# Shaping a minibinder against DsrE

The target is the sulfur reduction protein DsrE from Bifidobacterium: MTDTLLESNPLILHASDLPEDVGRALRTAAAIVGDAECADTVLIVVNHTAISGLKTVSASDIPDGVGLVACAAAMRSHQIGEEDIPEIVRIVPSGMVFLAQMQPVQSGYIRL

The starting design is a 70-residue minibinder: MVRVFITANGRSMVVEGTVEEVIRKLEKEVRDGKDLSFEQPEKLRIRIILIRHMKESGADNFDVLIILNN

The predicted pose of the binder on its target:
Amino acid sequence: MTDTLLESNPLILHASDLPEDVGRALRTAAAIVGDAECADTVLIVVNHTAISGLKTVSASDIPDGVGLVACAAAMRSHQIGEEDIPEIVRIVPSGMVFLAQMQPVQSGYIRL
Amino acid sequence: MVRVFITANGRSMVVEGTVEEVIRKLEKEVRDGKDLSFEQPEKLRIRIILIRHMKESGADNFDVLIILNN
Repeated sequence: MTDTLLESNPLILHASDLPEDVGRALRTAAAIVGDAECADTVLIVVNHTAISGLKTVSASDIPDGVGLVACAAAMRSHQIGEEDIPEIVRIVPSGMVFLAQMQPVQSGYIRL
Repeated sequence: MVRVFITANGRSMVVEGTVEEVIRKLEKEVRDGKDLSFEQPEKLRIRIILIRHMKESGADNFDVLIILNN
């Protein structure tokens, strides 16, 4: 699922400050993928202090066309295990490295 | 506070303010079109739509990167 989104020039939403930014990003992503004039795909990248917001996300909160990407380094810093978050969430070693890798293929970037 | 970073053909600018002020400034850039958006006004218009979705979803403090060159 998430790998397919990487090949489609996704819009990036970056949640880094507050745990509630994850929920806000999900609601925004749903509106965006539901609008034919916007992006077809969205990746939400979560790192830093927003990472704790992943603990309240269920798979049903994630619309089709939307992927969540979690920073493993942030998860370790906040003592969040893989079992604490939905299985569909992609975990990458570093959220910032992932964001840098996405720049040449992304359709846009918004930091919450 | 919203901050929009626009990069086009080796030039860049920042548009900032409240969500409504930023939308108004970007709409003016689409309409008057003499600087960064002159080749790709539709891409800028799409970003205005994205910013409206951010506002409707409750976000009023975010940064946006817009790249207009191909």

The site on DsrE is a hydrophobic patch formed by Leu11, Ile32, Cys38, Ile110 and Leu112, bordered by Thr28 and the acidic Asp35 and Glu37. The binder lays its second helix across this patch, while its third strand makes backbone hydrogen bonds with target Tyr109 and Arg111.

All structures and effects on binding here are a prediction model's estimates, presumably sensible but unmeasured. Each step is compared with the working design, the best variant up to that point.

## 1. M54E

What happens when glutamate replaces Met54 in the binder's second helix?

Result: Predicted affinity decreases, and Met54 stays. Methionine rests against target Thr28, Ile110 and Leu112, whereas the glutamate variant cannot be placed reliably. A carboxylate probably gains too little on this largely nonpolar surface to repay the loss of its surrounding water.

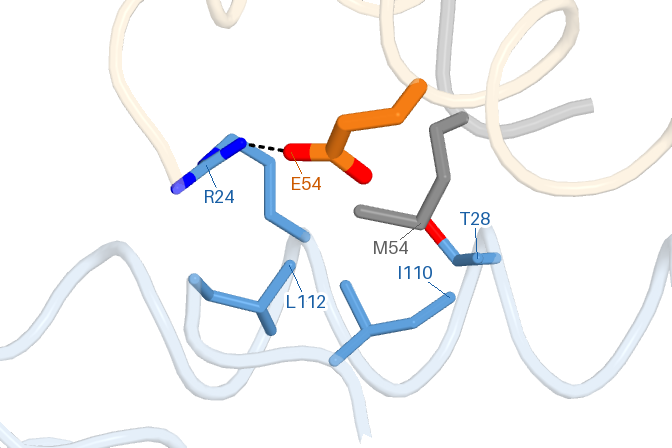
M54E beside target Thr28, Ile110 and Leu112, with the old side chain gray, the new one orange and target residues blue. Here and below, any dashes link polar atoms that lie close in one sampled model; the description keeps to bonds found in a majority of the models.

## 2. I49R

How does arginine fare in place of Ile49, on the same helix?

Result: It is far superior by the score, and I49R enters the working design. Isoleucine touches only target Cys38, while arginine lies along Glu37 and forms salt bridges with both Asp35 and Glu37. The gain likely comes from bringing a long, positively charged side chain to the site's acidic rim.

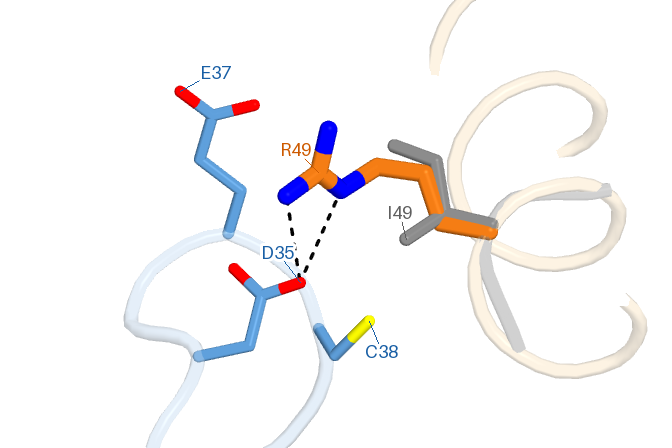
I49R with target Asp35, Glu37 and Cys38.

## 3. L50K

And what does a positive charge do next door, at binder position 50?

Result: Predicted affinity decreases sharply, so the replacement is dropped. Leu50 nestles among target Leu11, Ile32 and Cys38, and with lysine the model finds no dependable binding arrangement. Neighbors on a helix point in different directions, and this one presumably sends the charge into a hydrophobic pocket.

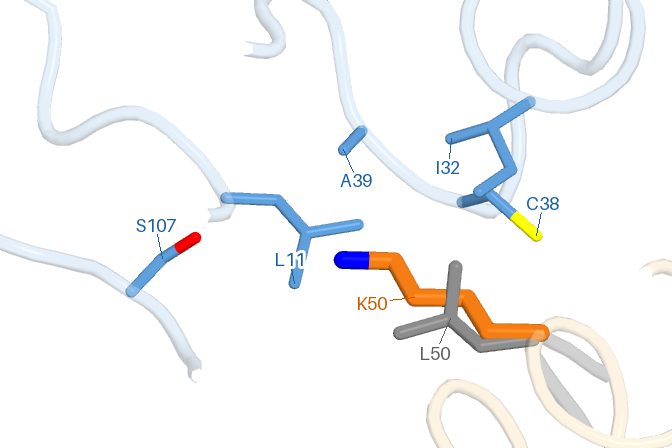
L50K laid onto the earlier design's pose, near target Leu11, Ile32 and Cys38.

## 4. L50Y

What if the same leucine becomes tyrosine?

Result: The variant is superior by the score, and Y50 is carried forward as the replacement L50Y. Tyrosine meets the same target residues as leucine: Leu11, Ile32 and Cys38. The partners alone therefore do not explain the gain, though a broad aromatic ring may cover them more fully.

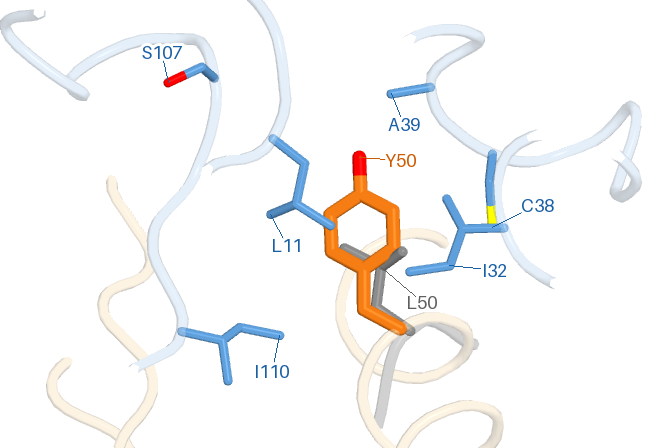
L50Y among target Leu11, Ile32, Cys38 and Ala39.

## 5. M54F

How does an aromatic ring do one helical turn along, at binder Met54?

Result: This variant is far inferior by the score, and methionine remains. Its packing against target Thr28, Ile110 and Leu112 gives way to a complex too uncertain to interpret. Phenylalanine is also hydrophobic, so the likely difficulty is shape: a rigid ring may not fit where a flexible chain does.

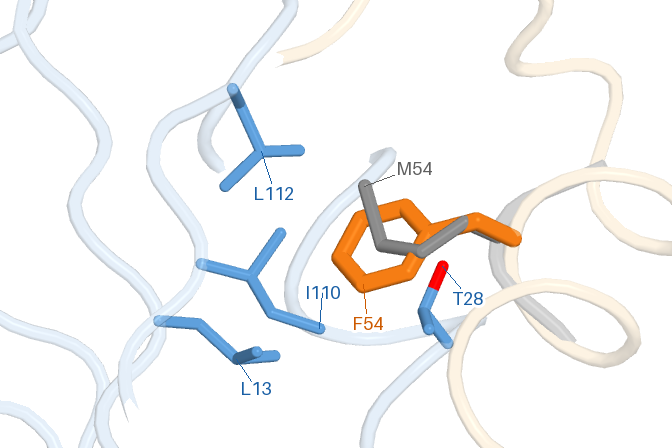
M54F with target Leu13, Thr28, Ile110 and Leu112.

## 6. I46V+N61L+N70H

What follows from changing the binder's second helix, third strand and tail together?

Result: Predicted affinity is essentially unchanged, and none of the three is kept. Valine at 46, like isoleucine, only grazes target Glu37 and Cys38. Position 61 just brushes target Leu112 with either side chain, and position 70 has no lasting partner. These replacements seem too peripheral to matter.

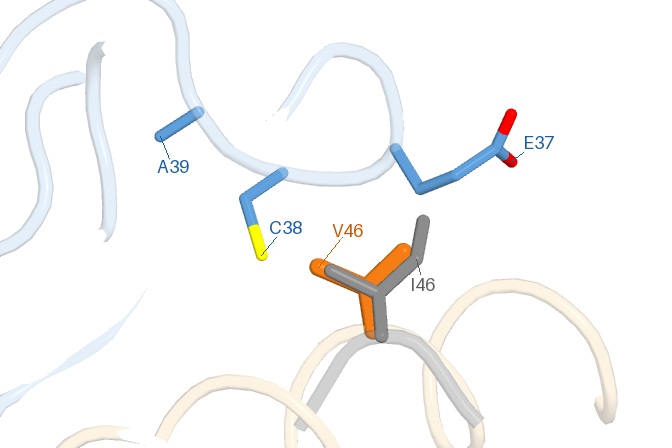
I46V near target Glu37, Cys38 and Ala39.

## 7. Y50L+D63N+V64I

Suppose binder position 50 returns to leucine while the third strand takes asparagine at 63 and isoleucine at 64. What then?

Result: The combination is inferior by the score and is set aside. All three positions keep their partners: 50 its pocket, 63 its backbone bond to target Arg111, and 64 its contact with target Ile110. Target Cys38 gains binder Ile46 as a neighbor and loses Arg49. Step 4 suggests that giving up tyrosine contributes, but the effects of the strand replacements cannot be separated.

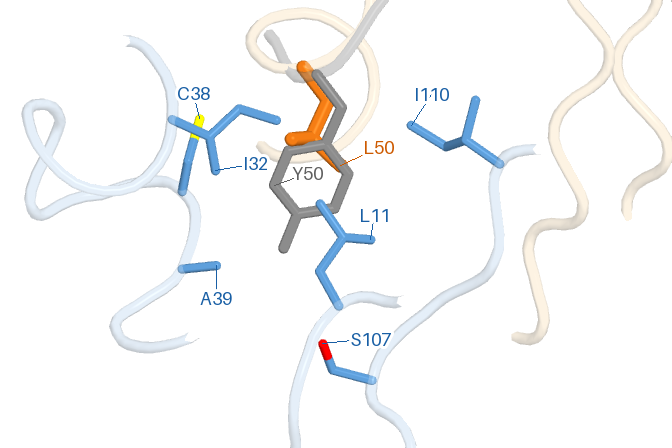
Y50L among target Leu11, Ile32, Cys38 and Ile110.

## 8. M54L

Where does leucine stand against methionine at binder position 54?

Result: The two are about level by the score, so Met54 stays. Leucine holds on to target Thr28 and Ile110 but no longer reaches Leu112. Set beside glutamate and phenylalanine, this suggests that the position accepts a medium-sized, nonaromatic hydrophobic side chain.

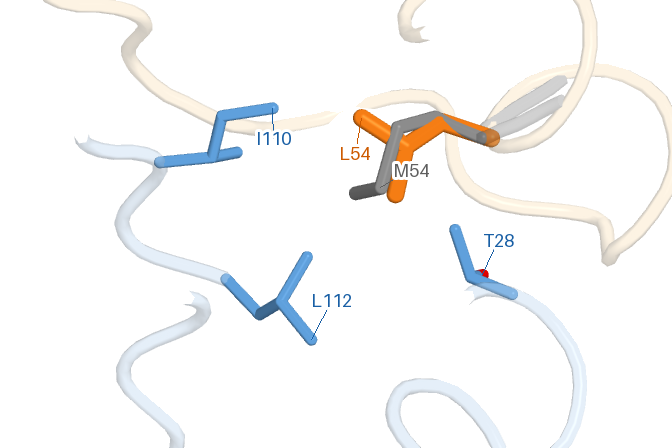
M54L against target Thr28, Ile110 and Leu112.

## 9. I46Y+Y50V+N70F

What if the binder's helix carries tyrosine at 46 and valine at 50, with phenylalanine at the chain's end?

Result: Predicted affinity decreases, leaving the working design as it is. Tyr46 turns a marginal position into a contact, touching target Cys38 and hydrogen bonding to both the backbone and side chain of Asp40. Val50, however, keeps only target Leu11, losing Ile32 and Cys38, and Phe70 finds no stable partner. An underfilled pocket may outweigh the new bonds, although no replacement is isolated here.

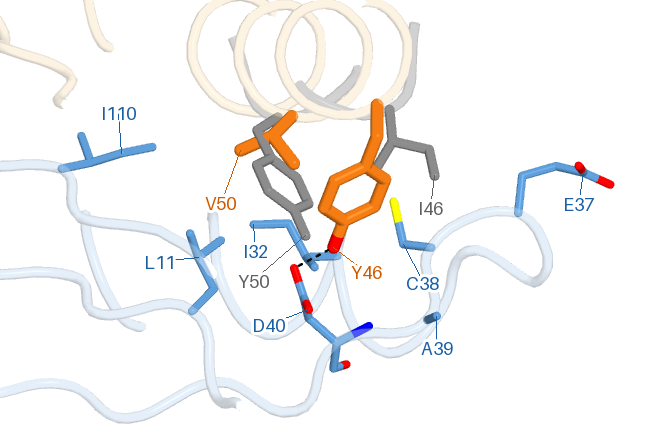
Y50V and I46Y with target Leu11, Ile32, Cys38 and Asp40.

## 10. F62W

How does the binder's third strand respond to tryptophan in place of Phe62?

Result: A large decrease in predicted affinity follows, and Phe62 is retained. Phenylalanine sits against target Ile110, while tryptophan merely skims Ile110 and Arg111. Binder Ile46 picks up a contact with target Cys38, evidently without compensating. The larger ring probably cannot settle into the same space.

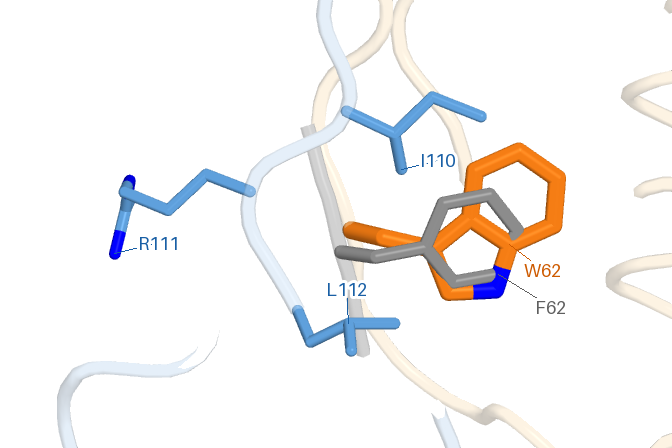
F62W beside target Ile110, Arg111 and Leu112.

## 11. G58Y

What does tyrosine do at Gly58, in the loop after the binder's second helix?

Result: By the score it is far inferior, so glycine stays. Gly58 makes only glancing contact with target Arg24, and the tyrosine variant has no trustworthy placement. The loop may need a backbone shape that glycine adopts easily, or it may lack room for a ring.

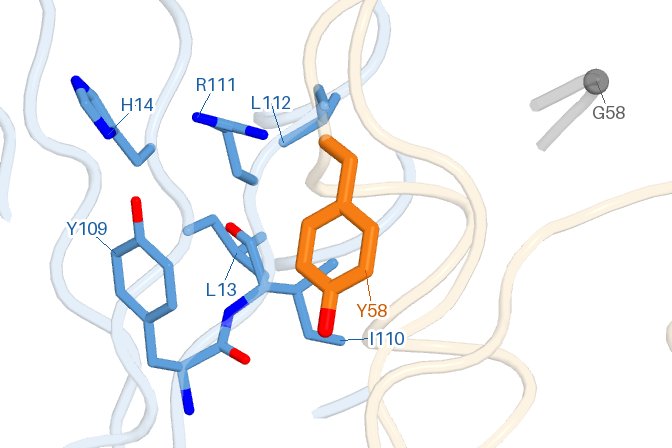
G58Y laid onto the earlier design's pose, with target Leu13, His14 and Tyr109 through Leu112.

## 12. S57N

How does asparagine compare with Ser57, at the end of that helix?

Result: Predicted affinity increases, and S57N joins the working design. Asparagine gives up serine's hydrogen bond to target Thr28 but still packs there, keeps its backbone bond to target Arg27, and now leans against Arg27 as well. The backbone of binder Gly58 also gains a hydrogen bond to target Arg24. This wider hold on the target helix plausibly accounts for the gain.

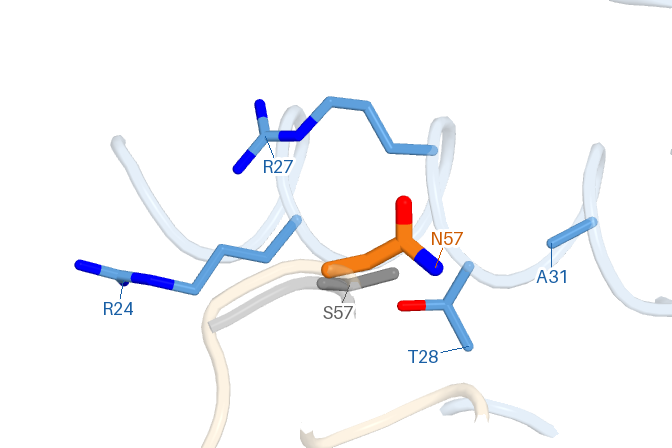
S57N with target Arg24, Arg27, Thr28 and Ala31.

## 13. A59F

What comes of replacing Ala59 in the binder's loop with phenylalanine?

Result: The score hardly moves, and alanine remains. Ala59 scarcely reaches target Arg24, whereas the ring covers Arg24, Ala25 and Leu112. Meanwhile binder Asn57 loses its backbone bond to target Arg27, so the gain and loss may roughly cancel.

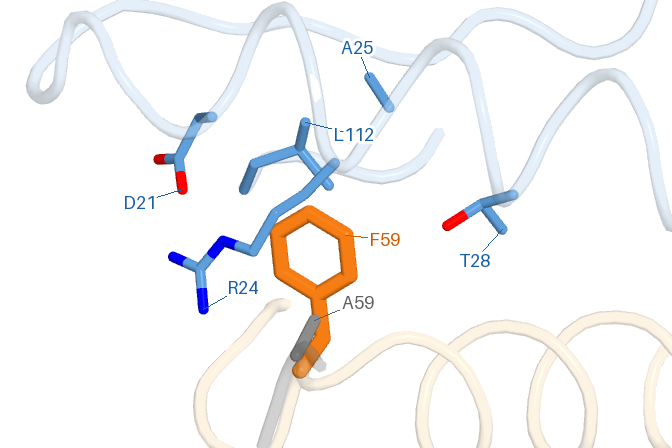
A59F near target Asp21, Arg24, Ala25 and Leu112.

## 14. R49H

What changes when histidine takes over from Arg49 on the binder's helix?

Result: Histidine is inferior by the score, and arginine is kept. Both lie against target Glu37 and Cys38, but the salt bridge to Asp35 is exchanged for a hydrogen bond to Glu37. Shorter and mostly uncharged, histidine is probably a poorer match for the acidic rim.

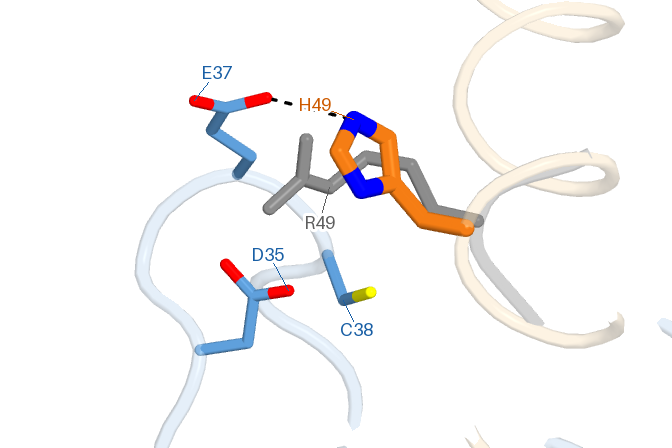
R49H with target Asp35, Glu37 and Cys38.

## 15. R47H+M54L+A59F

How does histidine at binder helix position 47 combine with leucine at 54 and phenylalanine at 59?

Result: Predicted affinity increases, and all three replacements are adopted. His47 loses arginine's hydrogen bond to the backbone of target Ser107 and makes little contact. Leu54 keeps target Thr28 and Ile110 but releases Leu112, which Phe59 covers along with Asp21, Arg24 and Ala25. Binder Tyr50 now touches target Ala39 and hydrogen bonds to its backbone, while binder Asn57 loses its backbone bond to target Arg27.

M54L and A59F are each neutral alone, and R47H is never tested singly. The gain could therefore come from His47 or from cooperation among the replacements.

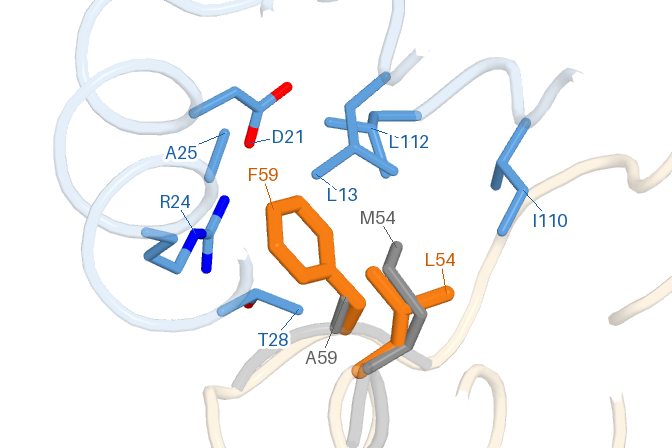
M54L and A59F with target Asp21, Arg24, Ala25, Thr28, Ile110 and Leu112.

## 16. N57T

What is the effect of threonine in place of binder Asn57?

Result: Predicted affinity holds about steady, and Asn57 stays. Threonine preserves the packing against target Arg27 and Thr28 and adds a hydrogen bond to Thr28, while binder Tyr50 loses its bond to the backbone of target Ala39. One hydrogen bond may simply offset the other.

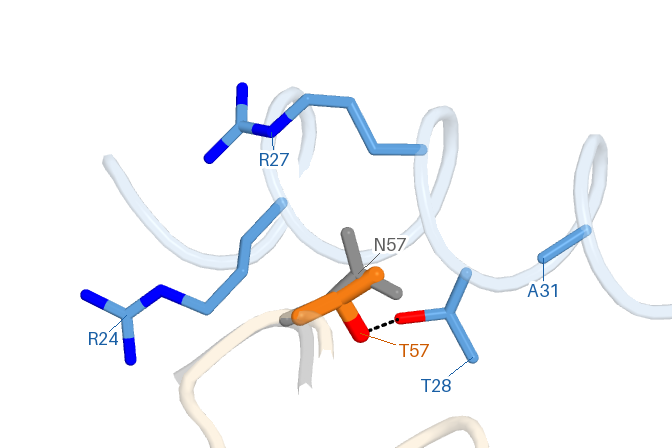
N57T beside target Arg24, Arg27, Thr28 and Ala31.

## The resulting design

The best design overall comes from step 15. It carries R47H+I49R+L50Y+M54L+S57N+A59F, is far superior to the start by the score, and has a confidently predicted interface.

Its sequence is: MVRVFITANGRSMVVEGTVEEVIRKLEKEVRDGKDLSFEQPEKLRIHIRYIRHLKENGFDNFDVLIILNN

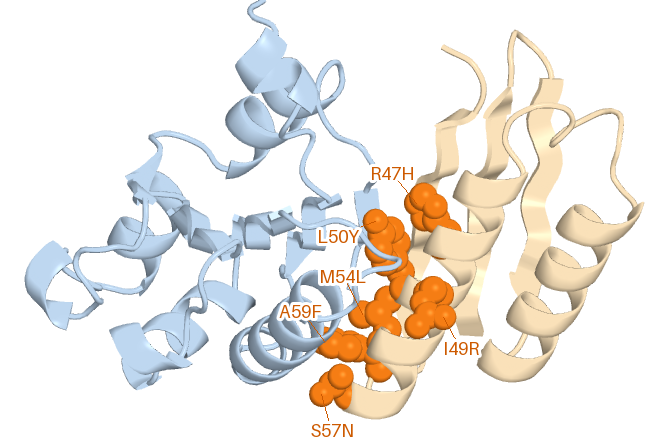
The whole final complex, with the target pale blue, the binder pale orange and the side chains that differ from the start as orange spheres.

## What does DsrE want from a binder?

The predictions favor a helix that matches both the hydrophobic center of the site and its polar rim. Binder position 49 does best with arginine, facing target Asp35 and Glu37. Position 50 prefers tyrosine in the pocket of target Leu11, Ile32 and Cys38, and position 54 suits leucine or methionine against target Thr28 and Ile110. At 57, asparagine or threonine spans target Arg27 and Thr28. Binder His53, never varied, contacts target Ala31 and Ile32 and hydrogen bonds to Asp35.

Beyond the helix, the favored binder keeps glycine at 58 and sets Phe62 and Val64 against target Ile110. The backbones of binder Asp63 and Leu65 pair with target Arg111 and Tyr109. Phe59 extends the interface, though it accompanies a predicted gain only alongside His47 and Leu54.

The predictions argue against lysine at 50, glutamate or phenylalanine at 54, tyrosine at 58, tryptophan at 62, and giving up the positive charge at 49. Added bulk appears useful only where there is room for it, and charge where the target offers an opposite one.